The target is a PEBP-like protein from the fungus Coniophora puteana. The site is a largely hydrophobic stretch of its beta strands, bordered by a loop, and the binder is a 63-residue miniprotein that lays two helices across it. Every structure and binding effect described here comes from computation, not experiment.

Target sequence: MNFATTLFSVFFFIASVLSQGVRLSSPTDGQTVSPGQQIVVSVTRPPTLSSSEEVAVVLGLTTCSTSTGCPAPTDGLAHVLYNGPYSPAYPDPNPAHLQPHQNFTVAIPADMQQGKAVLSVSHFALLGAALIPWTQFANVTVDVQ

Starting binder: DSHLRMLREFLAKFEVILETDEEKLKDPDLSEEKRRAYEERAAQMKINIKMLRKMIANYEANQ

Predicted complex (target, then binder):
């Protein structure tokens, strides 16, 4: 295996893993929410060619700092909105041809600080026939008013 | 509880990976390229382990 093949294989592997992640389909980026409000968080898992076993998702909400910005999803979970299994499915019926997803009804904390916040998903799965443990993080911002 | 068992099993998998990476890093003949790769994965495993421990503690507290 030559250098170019090795480097391409490593890059392709990283890109494939990132492209297999979930995304937050709801709330939309910048959406206004209120303390105490119940919202629906939609976590979409696009279909992939590789098999996987879902382990868990964690939904977190963390206030952004005006000085340091929004924390990375891995910098902690100030408020845990959901911590449990993840079982994405196609809607049935599915006339809009939506990708597999799961909706979570969660509450914005009643004591949530106003301002910009990041809503994060932490996604844990086993990929492929070898059941390789895999993690992925994604986020959107919301405006707490 | 199946969720808690799955989280603990997942945590154990990351702990094994981290232990393996830290052992590989003790090899004085390890190439600089491989050393960086193991260091990066070990750092990611530490982050994942910390997150999983928080998830387990949160789940146990809310049962």
């Amino acid at each position: 295996m030559n250098f170019a093949t090795t480097l391409f294989s490593v890059f392709f592997f990283i890109a494939s893993v990132l492209s297999q992640g979930v995304r937050l389909s709801s709330p939309t980026d910048g959406q206004t929410v209120s303390p105490g409000q119940q919202i629906v968080v939609s976590v979409t898992r696009p279909p992939t060619l590789s098999s996987s076993e879902e382990v868990a998702v964690v939904l977190g909400l963390t206030t952004c700092s005006t000085s340091t910005g929004c924390p990375a999803p891995t910098d902690g979970l100030a408020h845990v909105l959901y911590n449990g299994p993840y079982s994405p499915a196609y809607p049935d019926p599915n006339p809009a041809h939506l990708q597999p997803h799961q909706n979570f009804t969660v509450a914005i904390p009643a004591d949530m600080q106003q301002g910009k916040a990041v809503l994060s998903v932490s996604h844990f799965a086993l990929l492929g026939a070898a059941l390789i443990p895999w993690t992925q993080f994604a986020n959107v911002t919301v405006d707490v008013q | 509880d199946s969720h808690l068992r799955m989280l603990r099993e997942f945590l154990a998998k990351f702990e094994v990976i981290l232990e393996t990476d830290e052992e590989k890093l003790k090899d004085p003949d390890l190439s600089e390229e491989k050393r960086r790769a193991y260091e990066e994965r070990a750092a990611q495993m530490k982050i994942n382990i910390k997150m999983l421990r928080k998830m387990i503690a949160n789940y146990e507290a809310n049962q």

At the start, the binder's first helix placed Phe10 against the target's Val55, Phe124, Ala125, Leu126 and Pro133. Its second helix ran from the target's loop residue Thr74 to strand residue Asn83. Each step below mutated the binder and was compared with the working design, the best one up to that point.

## Step 1: Positions 51 and 55

Met51 to Val and Met55 to Ile together improved the modelled interface. Val51 still touched the target's Thr74 and Phe137 but gave up Leu77. Ile55 picked up Leu77 while keeping the target's Val58 and Phe124, along with a hydrogen bond from its own backbone to Asn83. Less flexible side chains may have covered the same greasy patch at a lower cost in ordering. Both entered the working design.

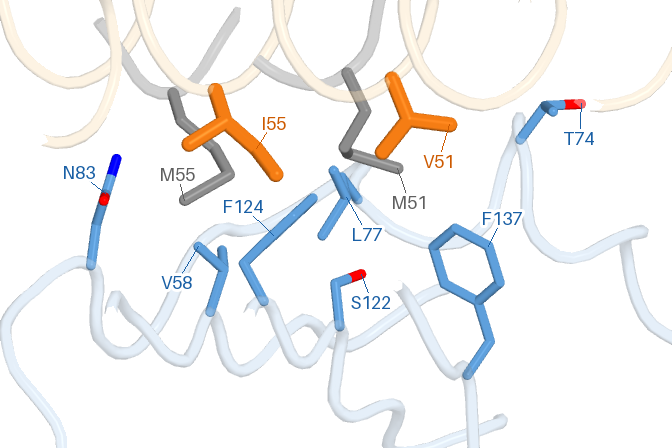
Met51 to Val and Met55 to Ile near the target's Val58, Thr74, Leu77 and Phe137, with old side chains gray, new ones orange and target residues blue. Each close-up shows one of several predicted models, with close polar atoms joined by dashes; the text goes by what most predictions agree on, which may be fewer bonds.

## Step 2: Positions 41 and 59

Arg41 to Trp with Tyr59 to Leu was strongly disfavored by the calculation. Arg41 had made no lasting contact, while Tyr59 had rested on the target's Asn83. The variant had no reliable binding pose, so neither mutation could be singled out.

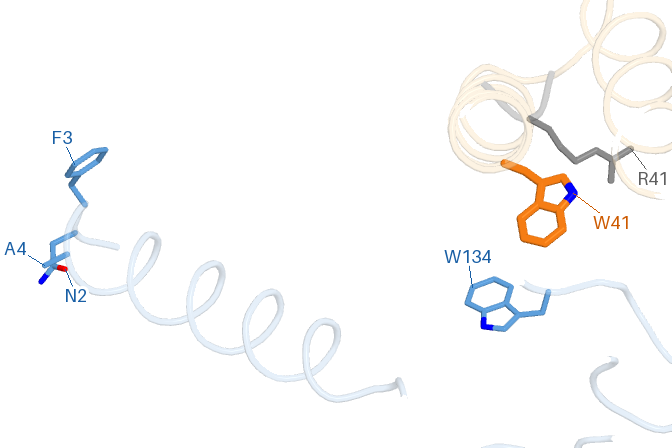
Arg41 to Trp, with the target's Asn2, Phe3, Ala4 and Trp134.

## Step 3: Positions 38 and 52

With Tyr38 to Phe and Leu52 to Arg, the modelled interaction got much weaker, and the binder could not be placed confidently. Tyr38 had lain outside the interface, but Leu52 had packed against the target's Phe124. Burying a charge there was the likelier problem.

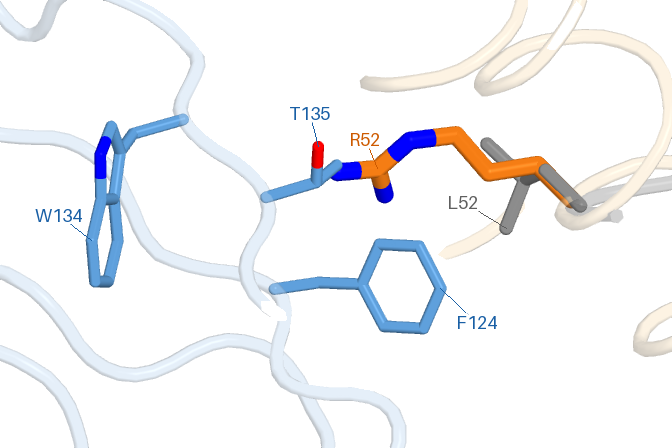
Leu52 to Arg, overlaid on the earlier pose, by the target's Phe124, Trp134 and Thr135.

## Step 4: Positions 14 and 48

Phe14 to Trp plus Asn48 to Phe was expected to hurt badly. Both original residues had touched the target's Thr135, and Phe14 had also met Pro133. No dependable pose emerged, perhaps because two enlarged side chains crowded the same strand.

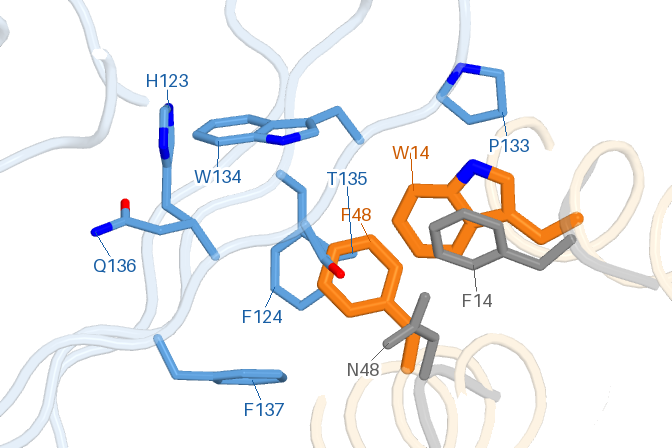
Phe14 to Trp and Asn48 to Phe, overlaid on the earlier pose, along the target's Pro133, Thr135 and Phe137.

## Step 5: Positions 10 and 47

The modelled interface deteriorated sharply with Phe10 to Arg and Ile47 to Met, leaving the pose uncertain. Ile47 had touched the target's Thr74, whereas Phe10 had filled the broad nonpolar patch around Val55, Phe124 and Leu126. A charged chain was plausibly a poor substitute for that ring.

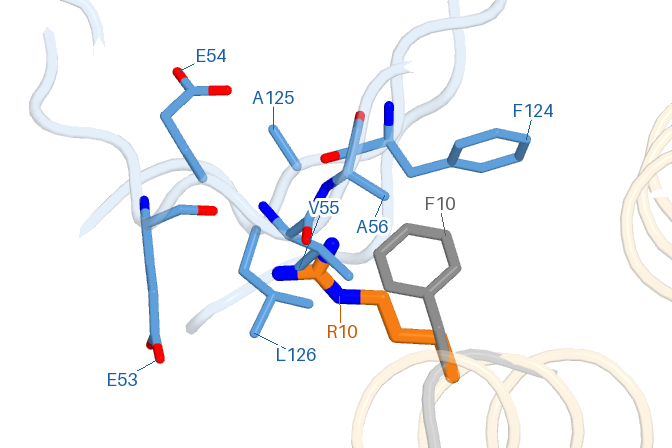
Phe10 to Arg, overlaid on the earlier pose, among the target's Val55, Phe124 and Leu126.

## Step 6: Positions 10 and 47

A variant with Phe10 to Tyr and Ile47 to Thr was predicted to bind far more weakly. Again there was no trustworthy pose. Each mutation put a hydroxyl into a packing contact, and burying one without a partner is costly, though either position could have been responsible.

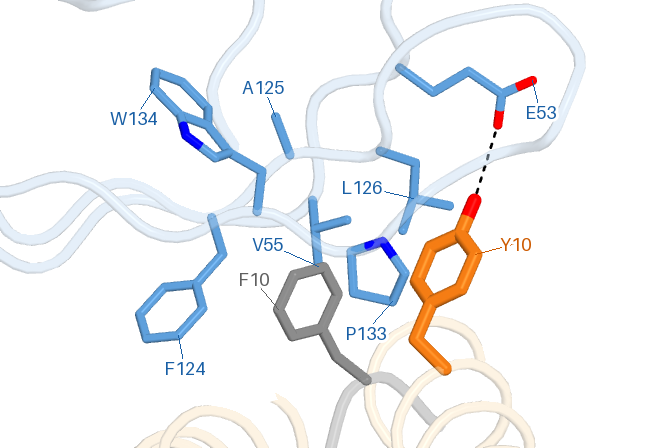
Phe10 to Tyr beside the target's Val55, Phe124, Leu126 and Pro133.

## Step 7: Position 48

Asn48 to Tyr, on its own, was heavily disfavored by the calculation. The small Asn had fitted against the target's Thr135, and with Tyr the binder found no convincing placement. Together with step 4, this suggested too little room for a six-membered ring.

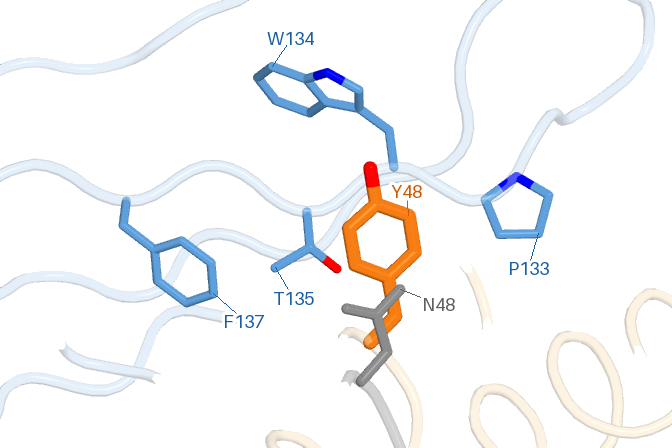
Asn48 to Tyr near the target's Trp134, Thr135 and Phe137.

## Step 8: Positions 3 and 55

His3 to Gln and Ile55 to Tyr made the modelled interaction much weaker. His3 had hydrogen bonded to the target's Asn83 and touched Gly84 and Pro85, while Ile55 had nestled among Val58, Leu77 and Phe124. The pose became unreliable, possibly because Tyr overfilled that hollow, although losing His3 may also have mattered.

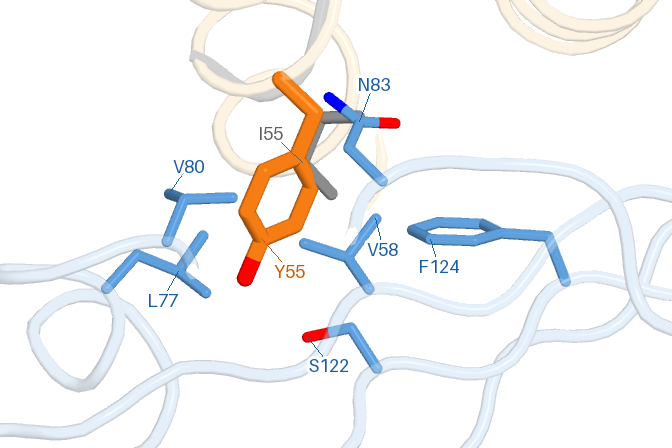
Ile55 to Tyr, overlaid on the earlier pose, among the target's Val58, Leu77, Asn83 and Phe124.

## Step 9: Positions 14 and 24

Phe14 to Tyr with Lys24 to Glu was strongly favored by the calculation. Tyr14 kept the packing on the target's Pro133 and Thr135 and added hydrogen bonds to the backbone of Trp134 and Thr135, plus another to Thr135. Elsewhere, the binder's Lys50 reached the target's Thr74, and Lys54 formed a salt bridge with the target's Asp75.

Position 24 had no steady contact before or after, so the new hydroxyl, which found polar partners along the strand, was the likelier cause. Both mutations were carried forward.

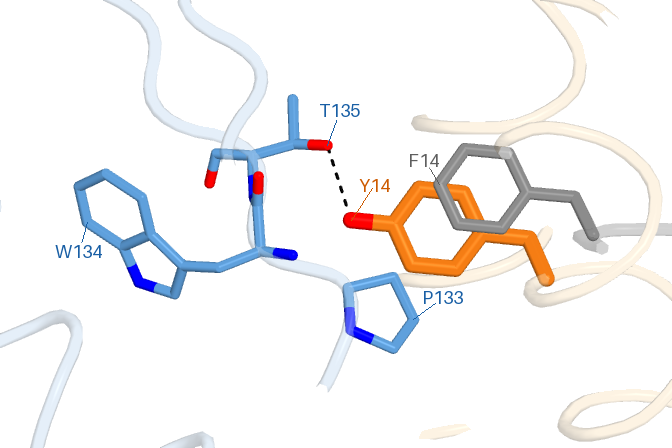
Phe14 to Tyr against the target's Pro133, Trp134 and Thr135.

## Step 10: Positions 55 and 58

Ile55 to Tyr, now paired with Asn58 to Leu, made the modelled interface deteriorate severely. Asn58 had touched the target's Val80 and hydrogen bonded to Asn83, a bond that a Leu side chain cannot make. As in step 8, no credible pose remained, pointing to Tyr55 without isolating it.

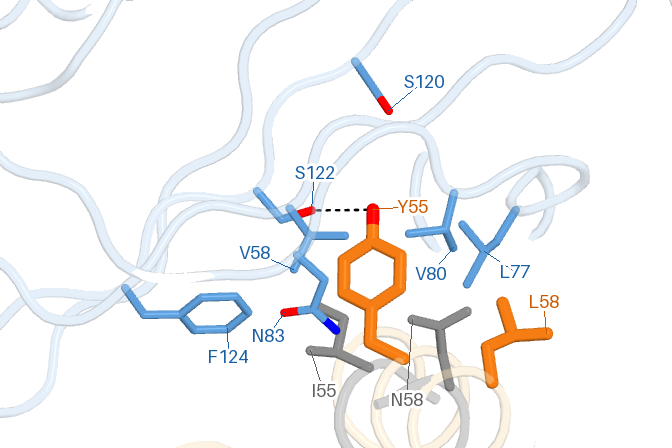
Ile55 to Tyr and Asn58 to Leu near the target's Val58, Leu77, Val80 and Asn83.

## Step 11: Positions 6 and 10

Met6 to Ile and Phe10 to Leu were expected to hurt considerably. Both original residues had leaned on the target's Val55, and Phe10 had by then also reached Trp134. The pose was no longer well defined, perhaps because two shorter side chains left this patch underfilled.

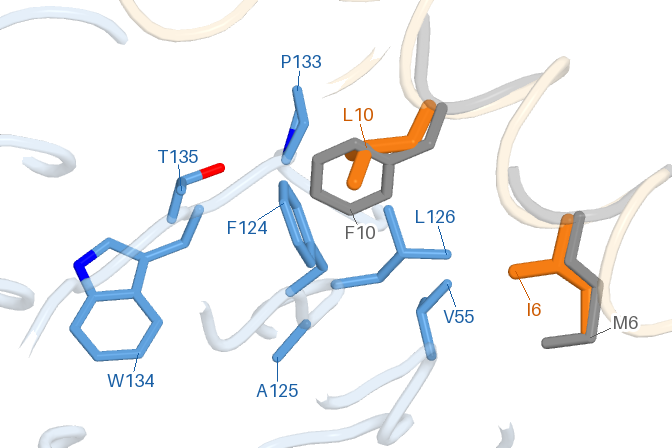
Met6 to Ile and Phe10 to Leu, overlaid on the earlier pose, by the target's Val55, Phe124 and Leu126.

## Step 12: Position 13

After Lys13 to Arg, the binder was predicted to bind more tightly. Lys13 had packed on the target's Leu126 and Pro133. Arg13 kept Pro133 and traded Leu126 for a hydrogen bond to the backbone of Leu131, probably thanks to its longer reach and extra donors. The binder's Tyr14 also gained a bond to the target's Pro133 backbone. Arg13 joined the working design.

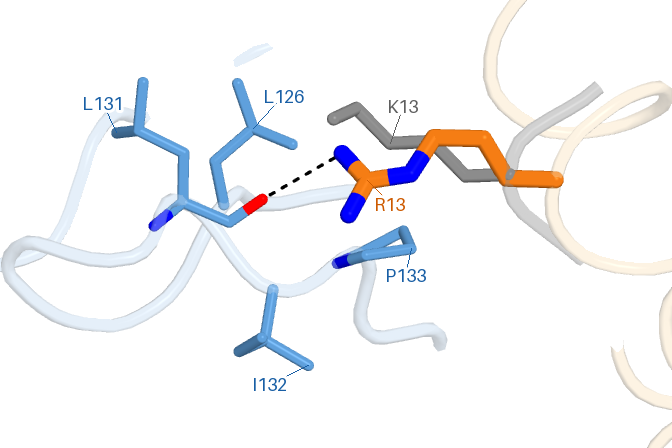
Lys13 to Arg beside the target's Leu126, Leu131 and Pro133.

## Step 13: Position 59

Tyr59 to Gln weakened the modelled interaction. The ring had lain against the target's Asn83, which Gln only grazed. A broad, flat side chain seemed to cover this spot better than a flexible polar one.

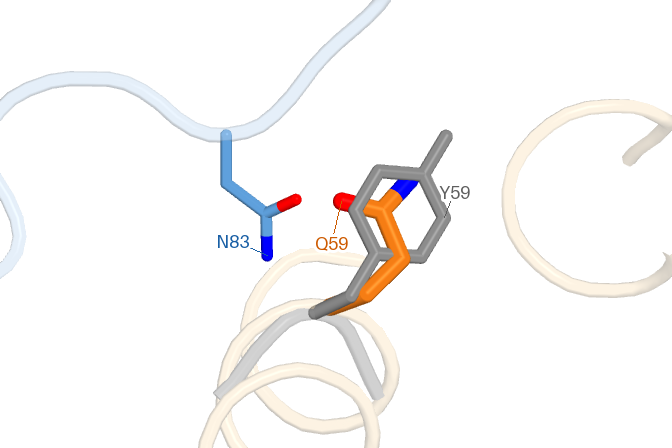
Tyr59 to Gln next to the target's Asn83.

## Step 14: Position 7

The single mutation Leu7 to Ile was strongly disfavored by the calculation, and the pose was lost. Leu7 had only brushed the target's Ala56 and Asn83, so the contacts did not explain the result. Branching close to the backbone may have disturbed the binder's own helix packing.

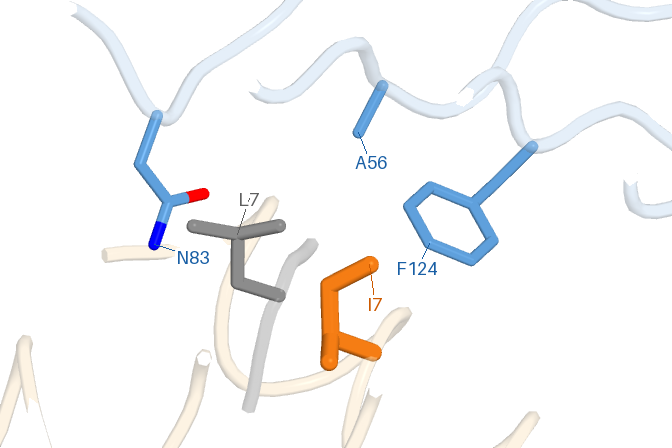
Leu7 to Ile near the target's Ala56, Asn83 and Phe124.

## Step 15: Positions 6 and 14

Met6 to Ile with Tyr14 to Ile was predicted to bind much more weakly. Ile6 still touched the target's Val55, but Ile14 kept only Pro133, losing the Thr135 packing and all of the tyrosine's hydrogen bonds. The binder's Ile17 gained the target's Pro133, while Ile47 lost a contact it had acquired with Phe137. The missing hydrogen bonds offered the simplest explanation.

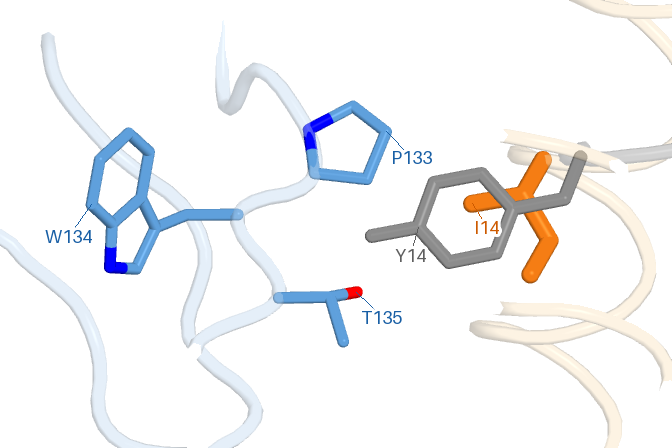
Tyr14 to Ile facing the target's Pro133, Trp134 and Thr135.

## Step 16: Positions 10 and 48

The modelled interface deteriorated with Phe10 to Leu and Asn48 to His. Leu10 held the target's Phe124 and Pro133 but no longer reached Val55, Ala125 or Leu126. His48, smaller than the rings tried there earlier, kept Thr135 and added Phe137.

Elsewhere, the binder's His3 gained the target's Ala56, but Ile47 lost Phe137 and the Lys54 salt bridge disappeared. Thinner packing at position 10 probably contributed, though the surviving pose showed that Leu10 did not always dislodge the binder.

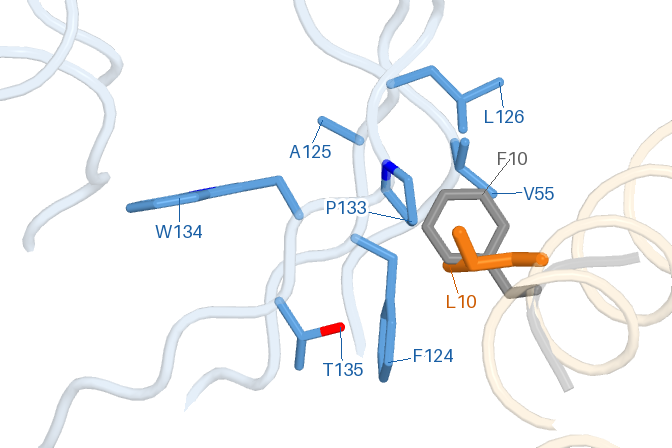
Phe10 to Leu among the target's Val55, Phe124, Leu126 and Pro133.

## Step 17: Positions 10 and 14

Phe10 to His plus Tyr14 to Arg was expected to hurt greatly. It put a smaller, polar ring on the target's hydrophobic patch and replaced the tyrosine bonded along Pro133 to Thr135. With both anchors altered, the binder could not be positioned reliably.

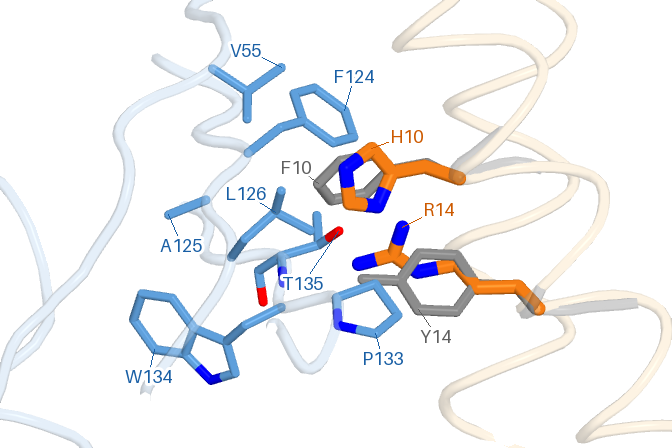
Phe10 to His and Tyr14 to Arg, overlaid on the earlier pose, by the target's Phe124, Leu126, Pro133 and Thr135.

## Step 18: Position 47

The modelled interaction got far weaker with Ile47 to Tyr. Ile47 had sat between the target's Thr74 and Phe137, and the variant lacked a dependable pose. The gap may have been too narrow for the ring.

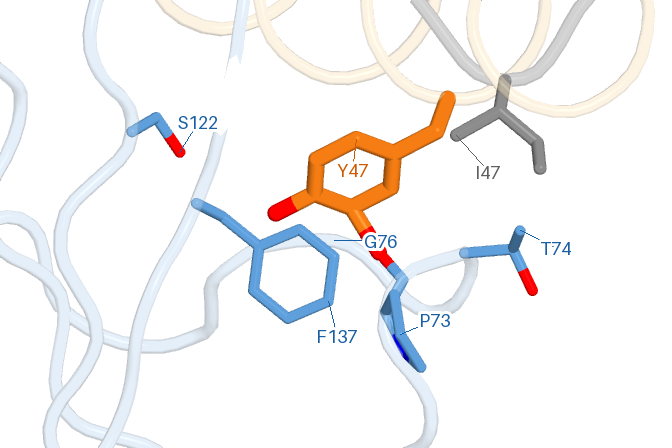
Ile47 to Tyr near the target's Pro73, Thr74 and Phe137.

## What the target wants

The best design was the one from step 12, with Lys13 to Arg, Phe14 to Tyr, Lys24 to Glu, Met51 to Val and Met55 to Ile. It had a confidently modelled interface and was predicted to bind much more tightly than the start.

Final binder: DSHLRMLREFLARYEVILETDEEELKDPDLSEEKRRAYEERAAQMKINIKVLRKIIANYEANQ

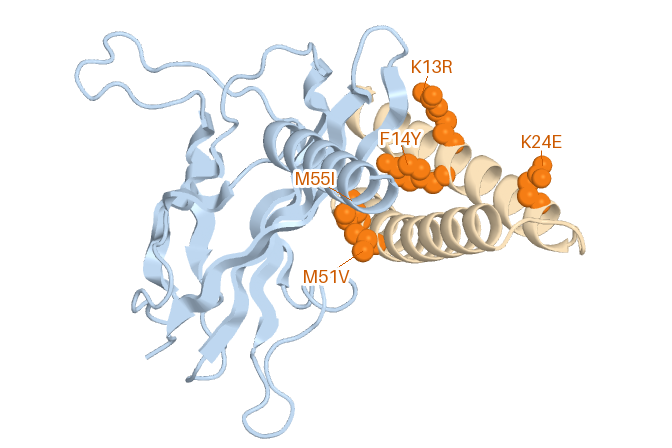
The final complex, with the target pale blue, the binder pale orange and the mutated side chains as orange spheres.

On the binder's first helix, the predictions favored Phe10 on the target's hydrophobic patch around Val55, Phe124 and Leu126. Beside it, they favored side chains able to hydrogen bond to the target's backbone: Arg13 to Leu131, and Tyr14 along Pro133 to Thr135.

On the second helix, they favored aliphatic Ile47, Val51, Leu52 and Ile55 across the target's Thr74, Phe137, Phe124, Leu77 and Val58, with a small residue at 48. Around this core, the binder's Lys54 paired with the target's Asp75, His3 and Asn58 hydrogen bonded to its Asn83, and Tyr59 covered that same residue.

The predictions argued against Tyr at binder positions 47 or 48, Ile at 7 and Gln at 59, each tested alone. On weaker evidence from paired mutations, they also discouraged Tyr at 55, a charge at 52, and replacing Phe10 or Tyr14. Overall they favored snug nonpolar packing, with polar groups added where the target offered a partner.